Changing a nanobody at the surface of an RRM domain

The target is an RRM domain-containing protein from amniotes: MASSSGTDVIQVTNVSPSASSEQMRTLFGFLGKIEELRLFPPDDSPLPVSSRVCFVKFHDPDSAVVAQHLTNTVFVDRALIVVPYAEVKQPTRVVVHKTAFES

The starting binder is a nanobody, numbered sequentially along its chain rather than by an antibody scheme: QVQLVESGGGLVQAGGSLRLSCAASGSISGVLMAGWYRQAPGKQRELVATILKNGKTSYADSVKGRFTISRDNAKNTVYLQMNSLKPEDTAVYYCRHAYFSSSSASTYWGQGTQVTVSS

Co-folded model of the target and the binder:
């Protein structure tokens, strides 16, 4: 964590089940260099879901702030919800499941 | 279909200014985001500045305070005002628009305009 005033990670929810990780990378890559992006479930999952969740880590935390202005923007078939994501130390989650970007 | 045409590039001495323009034409029903990228010889293309539909802007650290992105919605044109230019700003500058519909996401690139800053 390089900055004490903000996060470089966003959580994007209400993502269309038809949206691919490449489409998400295209959208958010417009706002800054992406260090890591994870879409859940992943592109090759056969799981029938009503929505997906995407986590994006930017190189520059200012990009994460700008990205939040995409909330209520229709992408594919529904409006995105973009919020800051602060990784918190949770011993069970960190130890057992890795962080969102290490799985 | 959207077409983007950049203009305003050229040769300028260090410390000088240029204003790049990116005019969009074709079937435009609302651009979500626009931005400028640059690519110097032998380097990867990098994002320089972005402007969102709601007017929010962002800049690469290397250009903050010197470059200003703006837009004129009536002319479907996005601008990059470049002040205090340095030789390291020499690159081909590309504009990019992002257009999003309910069925797909599309981005469009211009063909590029050369900016050369001499010492």
């Amino acid at each position: 964590m390089a900055s004490s005033s903000g996060t470089d990670v966003i959580q994007v929810t209400n993502v269309s089940p038809s949206a691919s990780s490449e489409q998400m990378r295209t959208l958010f890559g417009f706002l800054g260099k992406i260090e890591e992006l994870r879409l859940f479930p992943p592109d090759d999952s056969p799981l029938p879901v009503s929505s997906r969740v995407c986590f994006v880590k930017f190189h520059d935390p200012d990009s994460a702030v700008v990205a939040q202005h995409l909330t209520n923007t229709v992408f594919v078939d529904r409006a995105l919800i973009v919020v800051p994501y602060a990784e918190v130390k949770q011993p069970t989650r960190v130890v057992v499941h890795k962080t969102a970007f290490e799985s | 279909q959207v077409q983007l045409v950049e203009s305003g590039g050229g040769l300028v001495q260090a410390g000088g200014s240029l204003r790049l323009s990116c005019a969009a034409s074709g079937s435009i029903s609302g651009v979500l985001m626009a931005g400028w990228y640059r690519q110097a010889p032998g380097k990867q293309r990098e994002l320089v500045a972005t402007i969102l539909k709601n007017g929010k802007t962002s800049y690469a650290d290397s250009v903050k305070g010197r470059f200003t992105i703006s837009r004129d919605n009536a002319k479907n044109t996005v601008y990059l005002q470049m002040n205090s230019l340095k030789p390291e700003d020499t690159a081909v500058y590309y504009c990019r628009h992002a257009y999003f519909s309910s069925s797909s996401a599309s981005t469009y690139w211009g063909q590029g305009t050369q900016v050369t800053v001499s010492s």

The site on the target combines helical residues, including L27, F30, L31, V66, H69 and L70, with a strand running from N72 to F75. The binder meets it with all three CDR loops and some framework. Nothing here is measured; every structure and effect is a prediction. Each mutant is compared with its parent, the best design so far, and all changes are in the binder.

M33 in CDR1 lies against target L27, F30 and L31, and A98 in CDR3 against F30. With M33→Y + A98→Q, would the modelled complex be more or less stable?

Result: Less stable, with no reliable pose, so the parent stays. Both replacements are larger and more polar, and either may fit poorly beside target F30.

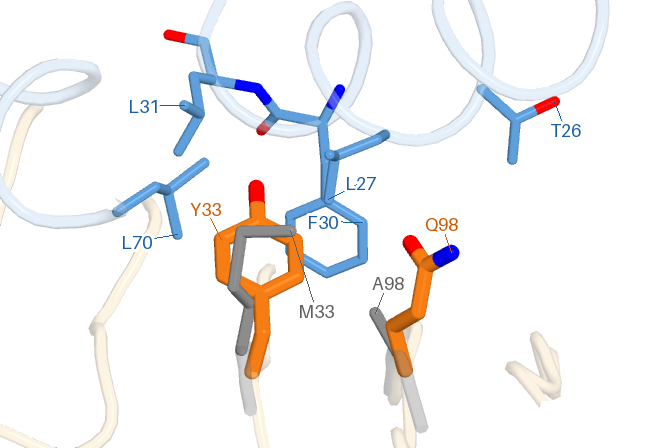
M33→Y + A98→Q overlaid on the parent's pose near target L27, F30 and L31, with old side chains gray, new ones orange and target residues blue. Only one of the repeated predictions is pictured each time, with dashes for its possible hydrogen bonds; the text counts only contacts that most of the models share.

L52 in CDR2 grazes target L31, V66 and H69, while R96 in CDR3 rests on F30. Does L52→A + R96→A strengthen predicted binding?

Result: No, it weakens it, and the model cannot place the mutant with confidence. Shortening both side chains probably removes useful contact surface.

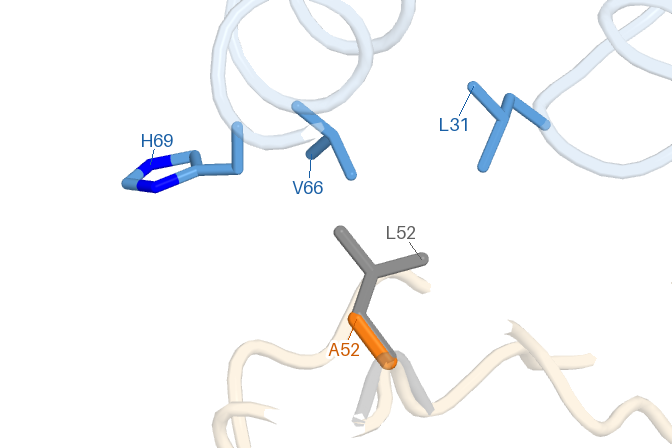
L52→A overlaid on the parent's pose, with target L31, V66 and H69.

Like L52, its CDR2 neighbor N54 makes only light contact, in its case with target H69. True or false: L52→F + N54→R is predicted to favor binding.

Result: True, and this mutant becomes the parent. F52 settles against target L31, V66, H69 and L70, R54 reaches N72, and binder M33 adds contact with L70. The ring plausibly fills space that leucine leaves open, though R54 may also contribute.

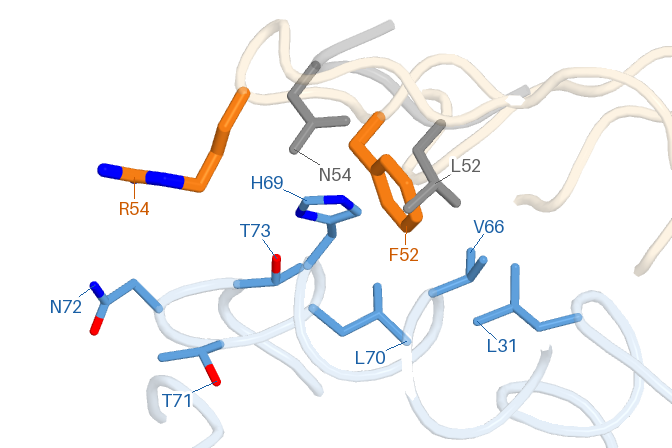
L52→F + N54→R, with target L31, V66, H69, L70 and N72.

R96 leans on target F30, and S102 in CDR3 brushes V76. Does R96→Q + S102→F weaken or strengthen the computed grip?

Result: It weakens it greatly, leaving no dependable pose. Glutamine may cover the F30 ring less well than long, charged arginine, but the bulk of F102 could also be responsible.

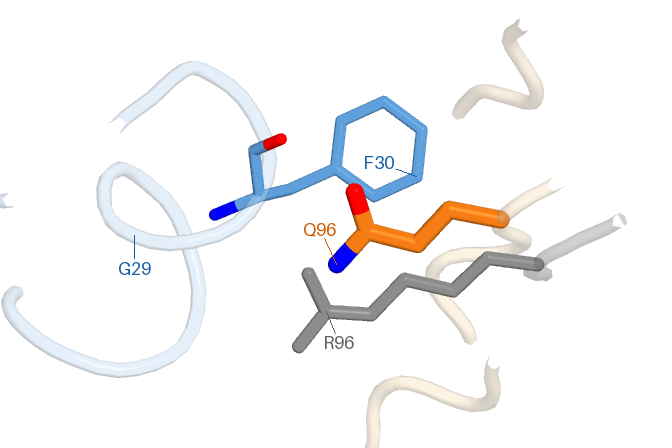
R96→Q, with target G29 and F30.

S58 in CDR2 touches target V66, and S102 still skims V76. Would S58→Y + S102→R make the predicted complex more or less stable?

Result: Less stable. Y58 and R102 meet the same target residues as the serines, while binder R54 loses N72. The extra bulk finds no new partner and may nudge CDR2 aside.

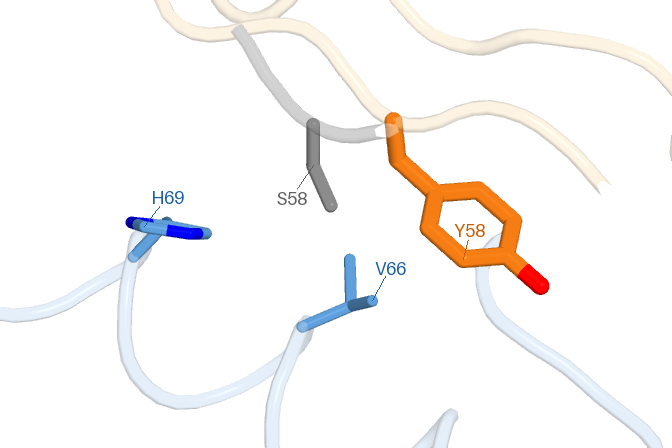
S58→Y, with target V66 and H69.

L32 in CDR1 sits on target T73, and F100 in CDR3 spans T26, L27 and F75. Does L32→I + F100→L tighten the modelled hold?

Result: No, it loosens it. I32 only grazes target L27 and T73, L100 keeps just F75, and binder R54 slips off N72. Thinner packing probably explains the loss, which cannot be assigned to either change alone.

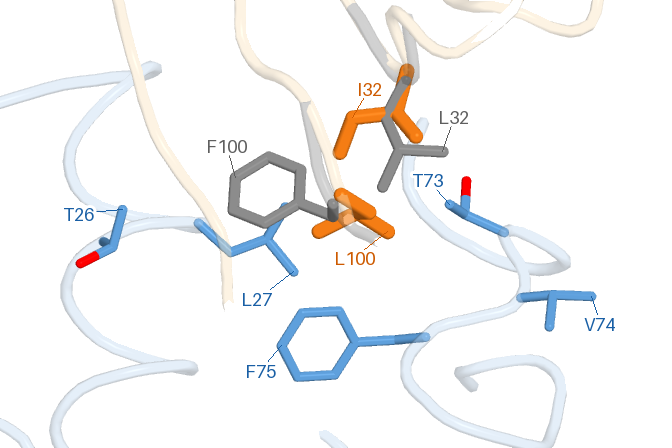
L32→I + F100→L, with target T26, L27, T73 and F75.

M33 now nestles among target L27, F30, L31 and L70, and S58 remains beside V66. True or false: M33→F + S58→R should favor binding in the model.

Result: False; it strongly disfavors binding, and the pose becomes uncertain. As with tyrosine earlier, a rigid ring at 33 may not fit, although R58 is another suspect.

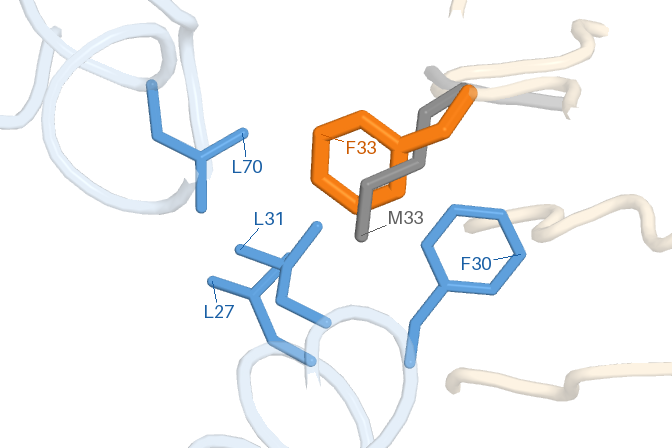
M33→F, with target L27, F30, L31 and L70.

F52 covers target L31, V66, H69 and L70, and F100 covers T26, L27 and F75. Is F52→L + F100→M expected to weaken or strengthen the grip?

Result: It weakens it. L52 retains only target H69 and L70, M100 shifts to V74, and binder R54 loses N72. Leucine seems too small to bridge the patch under F52, and the change at 100 may add to the cost.

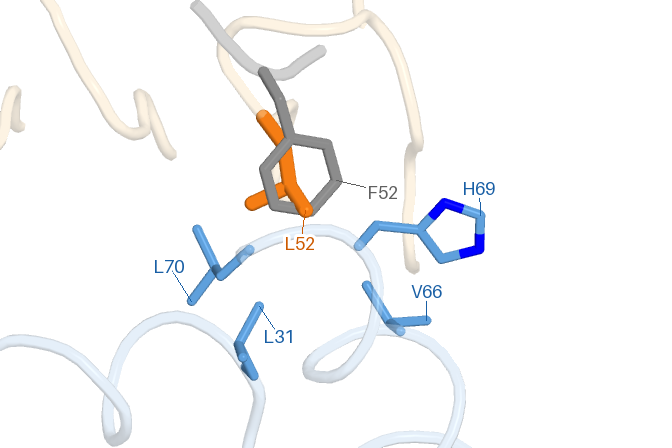
F52→L, with target L31, V66, H69 and L70.

R96 lies along target F30, while S103 in CDR3 is in faint contact with Q23. With R96→L + S103→G, is the computed complex more or less stable?

Result: Much less stable, with no trustworthy pose. Alanine, glutamine and leucine at 96 have each accompanied this loss of confidence. That suggests arginine offers more than hydrophobic surface, though it is never changed alone.

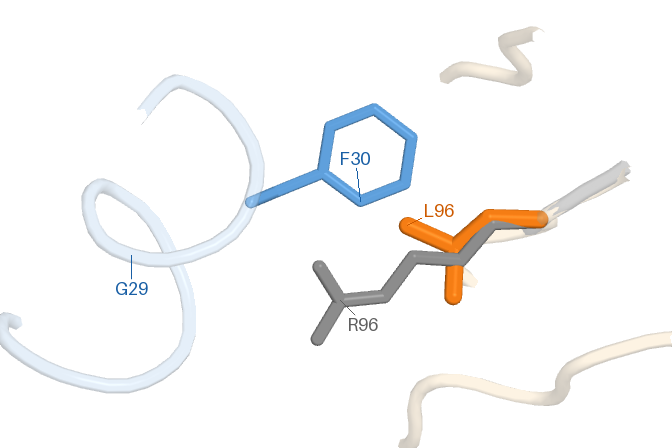
R96→L overlaid on the parent's pose, with target G29 and F30.

In CDR1, L32 contacts target T73, and M33 contacts L27, F30, L31 and L70. Does L32→I + M33→L strengthen predicted binding?

Result: Yes, and both changes carry forward. I32 rests on target L27 and T73, L33 keeps F30, L31 and L70, and the binder's framework residues Y37 and L47 gain contact with F30. Leucine, less flexible than methionine, may seat the binder more snugly. Since I32 also appears in a weaker mutant, its effect is unclear.

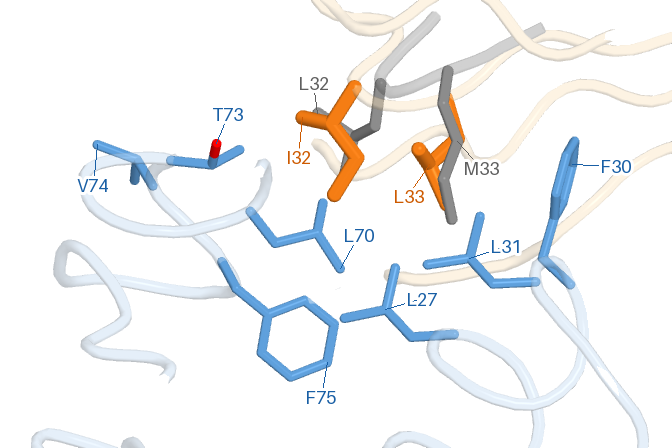
L32→I + M33→L, with target L27, F30, L31, L70 and T73.

In this parent, F100 touches target L27 and F75, and S103 has no lasting contact. True or false: F100→A + S103→T is predicted to favor binding.

Result: True, giving a new parent. A100 lightly meets target V74, F75 and V76, and T103 brushes Q23. These sparse contacts do not explain the gain, especially as leucine and methionine at 100 appear in weaker mutants of an earlier parent.

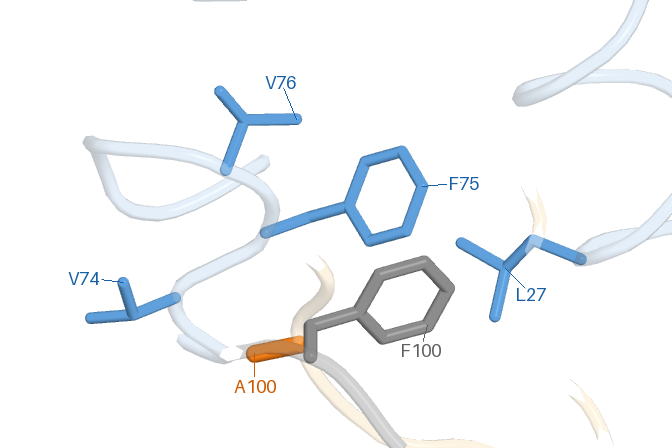
F100→A, with target L27, V74, F75 and V76.

L33 sits against target F30, L31 and L70, and S58 against V66. Does L33→V + S58→G weaken or strengthen the modelled grip?

Result: It weakens it sharply. V33 reaches only target F30, and G58 has no persistent contact. Both residues appear too short to meet the hydrophobic surface fully.

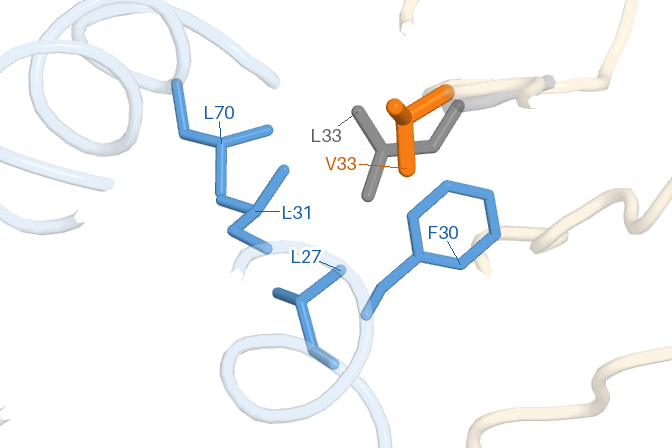
L33→V, with target L27, F30, L31 and L70.

I32 now lies across target L27, T73 and F75, while T103 skims Q23. Would I32→Q + T103→S leave the predicted complex more or less stable?

Result: Far less stable. Q32 keeps only target T73, and S103 still skims Q23. Binder F52 loses L31, although A100 gains F75. A polar amide is probably a poor match for target L27 and F75.

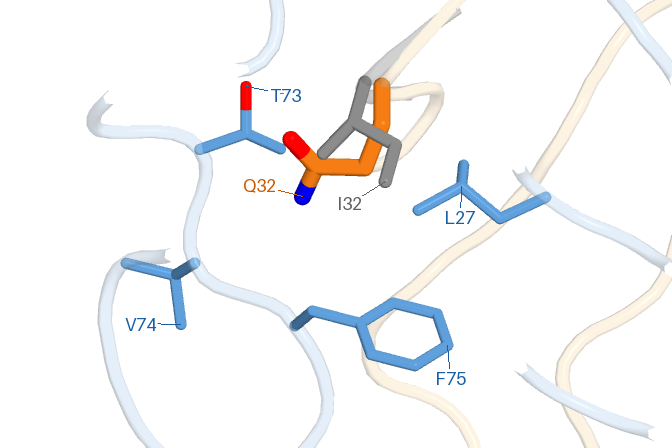
I32→Q, with target L27, T73, V74 and F75.

I32 has those same partners in the parent, and R54 rests on target N72. Does I32→L + R54→L improve the computed hold?

Result: Yes, and this mutant takes over as parent. L32 and L54 keep their predecessors' partners, and binder A100 closes onto target F75. The gain may reflect a subtly better fit, and contact with N72 evidently needs no positive charge.

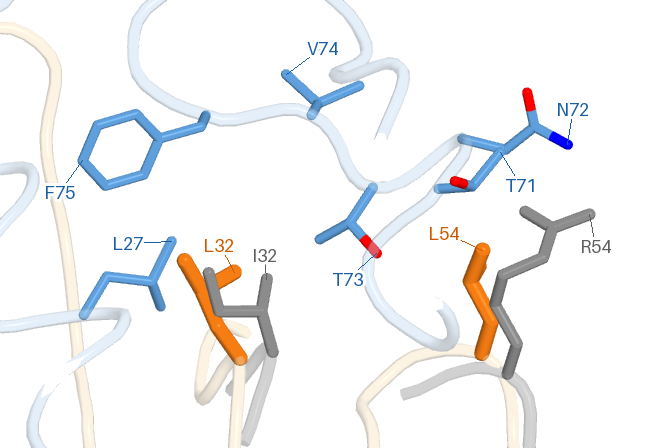
I32→L + R54→L, with target L27, N72, T73 and F75.

F52 still spans target L31, V66, H69 and L70, and T103 grazes Q23. True or false: F52→L + T103→G is expected to favor binding.

Result: False; it disfavors binding by a wide margin. L52 again loses target L31 and V66, and G103 drifts toward V76. Binder Y37 gives up its packing and hydrogen bond with target F30, and L54 leaves N72. Binder T50 gains a hydrogen bond to the F30 backbone and T107 meets T26, apparently without compensating. The repeated pattern suggests that the ring at 52 helps anchor the pose.

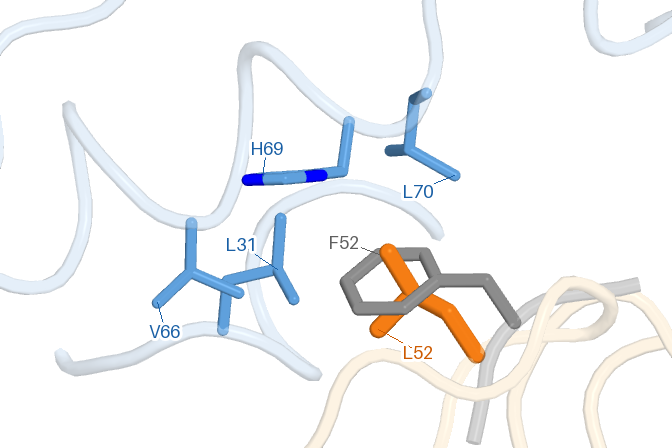
F52→L, with target L31, V66, H69 and L70.

T50 in CDR2 lightly touches target F30 and L31, and A98 sits against F30. Does T50→K + A98→S weaken or strengthen the predicted grip?

Result: It weakens it greatly, and no convincing pose emerges. A charge and a hydroxyl beside this hydrophobic patch may both be costly to bury.

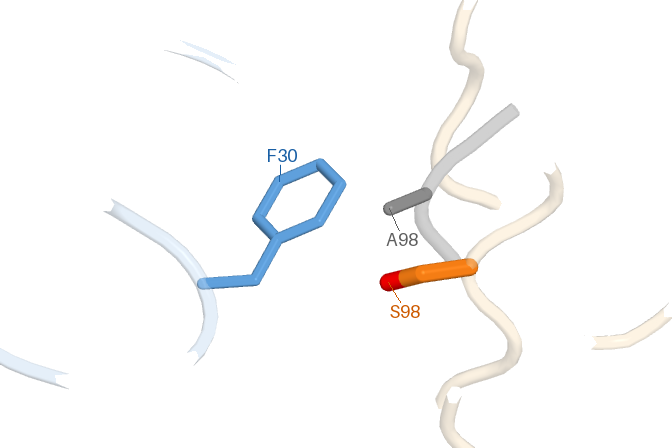
A98→S, with target F30.

Here L33 contacts target L27, F30, L31 and L70, and A98 contacts F30. With L33→I + A98→V, is the modelled complex more or less stable?

Result: About equally stable, so the parent stays. I33 keeps the same partners, V98 adds target L27, and binder T103 forms a backbone hydrogen bond with Q23. Modest hydrophobic swaps seem tolerated, but the added contacts bring no clear gain.

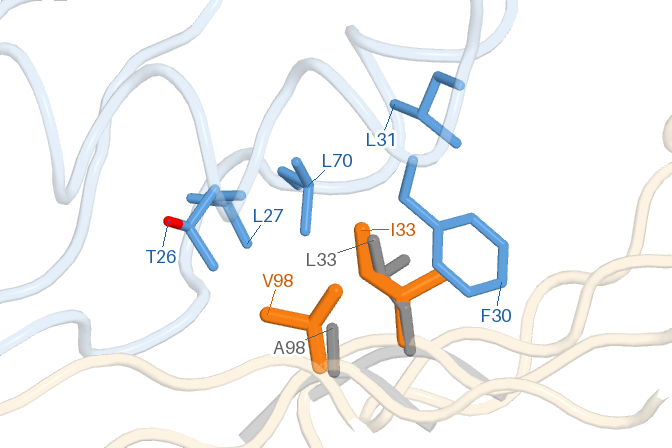
L33→I + A98→V, with target L27, F30, L31 and L70.

T50 lies at the edge of target F30 and L31, and L54 rests on N72. Does T50→K + L54→F strengthen computed binding?

Result: No, it becomes far weaker, with no reliable pose. Both mutants carrying K50 behave this way, making lysine the likelier cause, though F54 is not cleared.

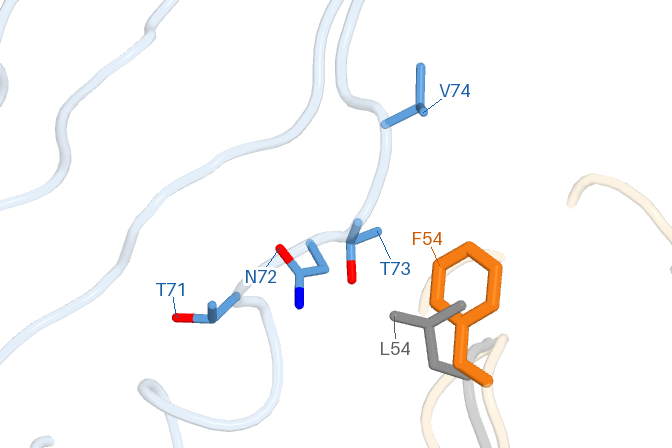
L54→F overlaid on the parent's pose, with target T71, N72, T73 and V74.

The best design is the parent produced by I32→L + R54→L. It has a confidently modelled interface and is predicted to bind far better than the start, from which it differs by M33→L + L52→F + N54→L + F100→A + S103→T.

Its sequence is: QVQLVESGGGLVQAGGSLRLSCAASGSISGVLLAGWYRQAPGKQRELVATIFKLGKTSYADSVKGRFTISRDNAKNTVYLQMNSLKPEDTAVYYCRHAYASSTSASTYWGQGTQVTVSS

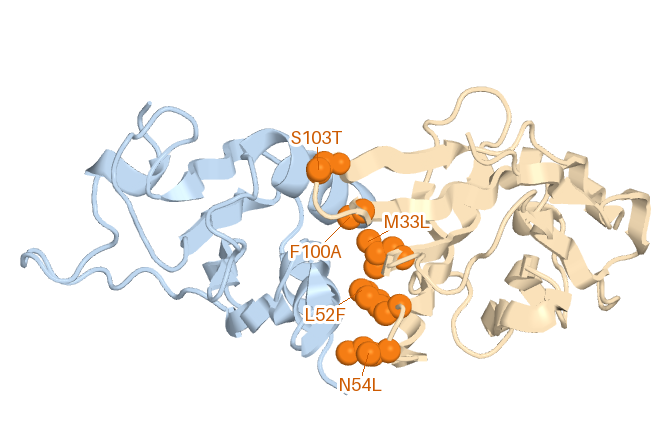
The whole final complex, with the target pale blue, the binder pale orange and side chains that differ from the start shown as orange spheres.

For this target, the predictions favor well-fitted hydrophobic packing around L27, F30, L31 and L70. Binder position 33 suits leucine or isoleucine, and 52 suits phenylalanine, which also reaches target V66 and H69. Target F30 is flanked by binder R96, a small nonpolar residue at 98, and Y37, which hydrogen-bonds to its backbone. Along the target's strand, the favored binder has leucine at 32 against T73 and F75, leucine at 54 against N72, and alanine at 100 against F75. Binder L47, K56, S58 and A105 add contacts with target L31, H69, V66 and the Q23/T26 pair, respectively, while binder D61 remains near the like-charged target D62.

The predictions argue against rings or valine at 33, glutamine at 32, lysine at 50, smaller residues at 52, polar residues at 98, and replacing R96 or S58. Because every mutant pairs two changes, these preferences are inferences, best supported where a pattern recurs.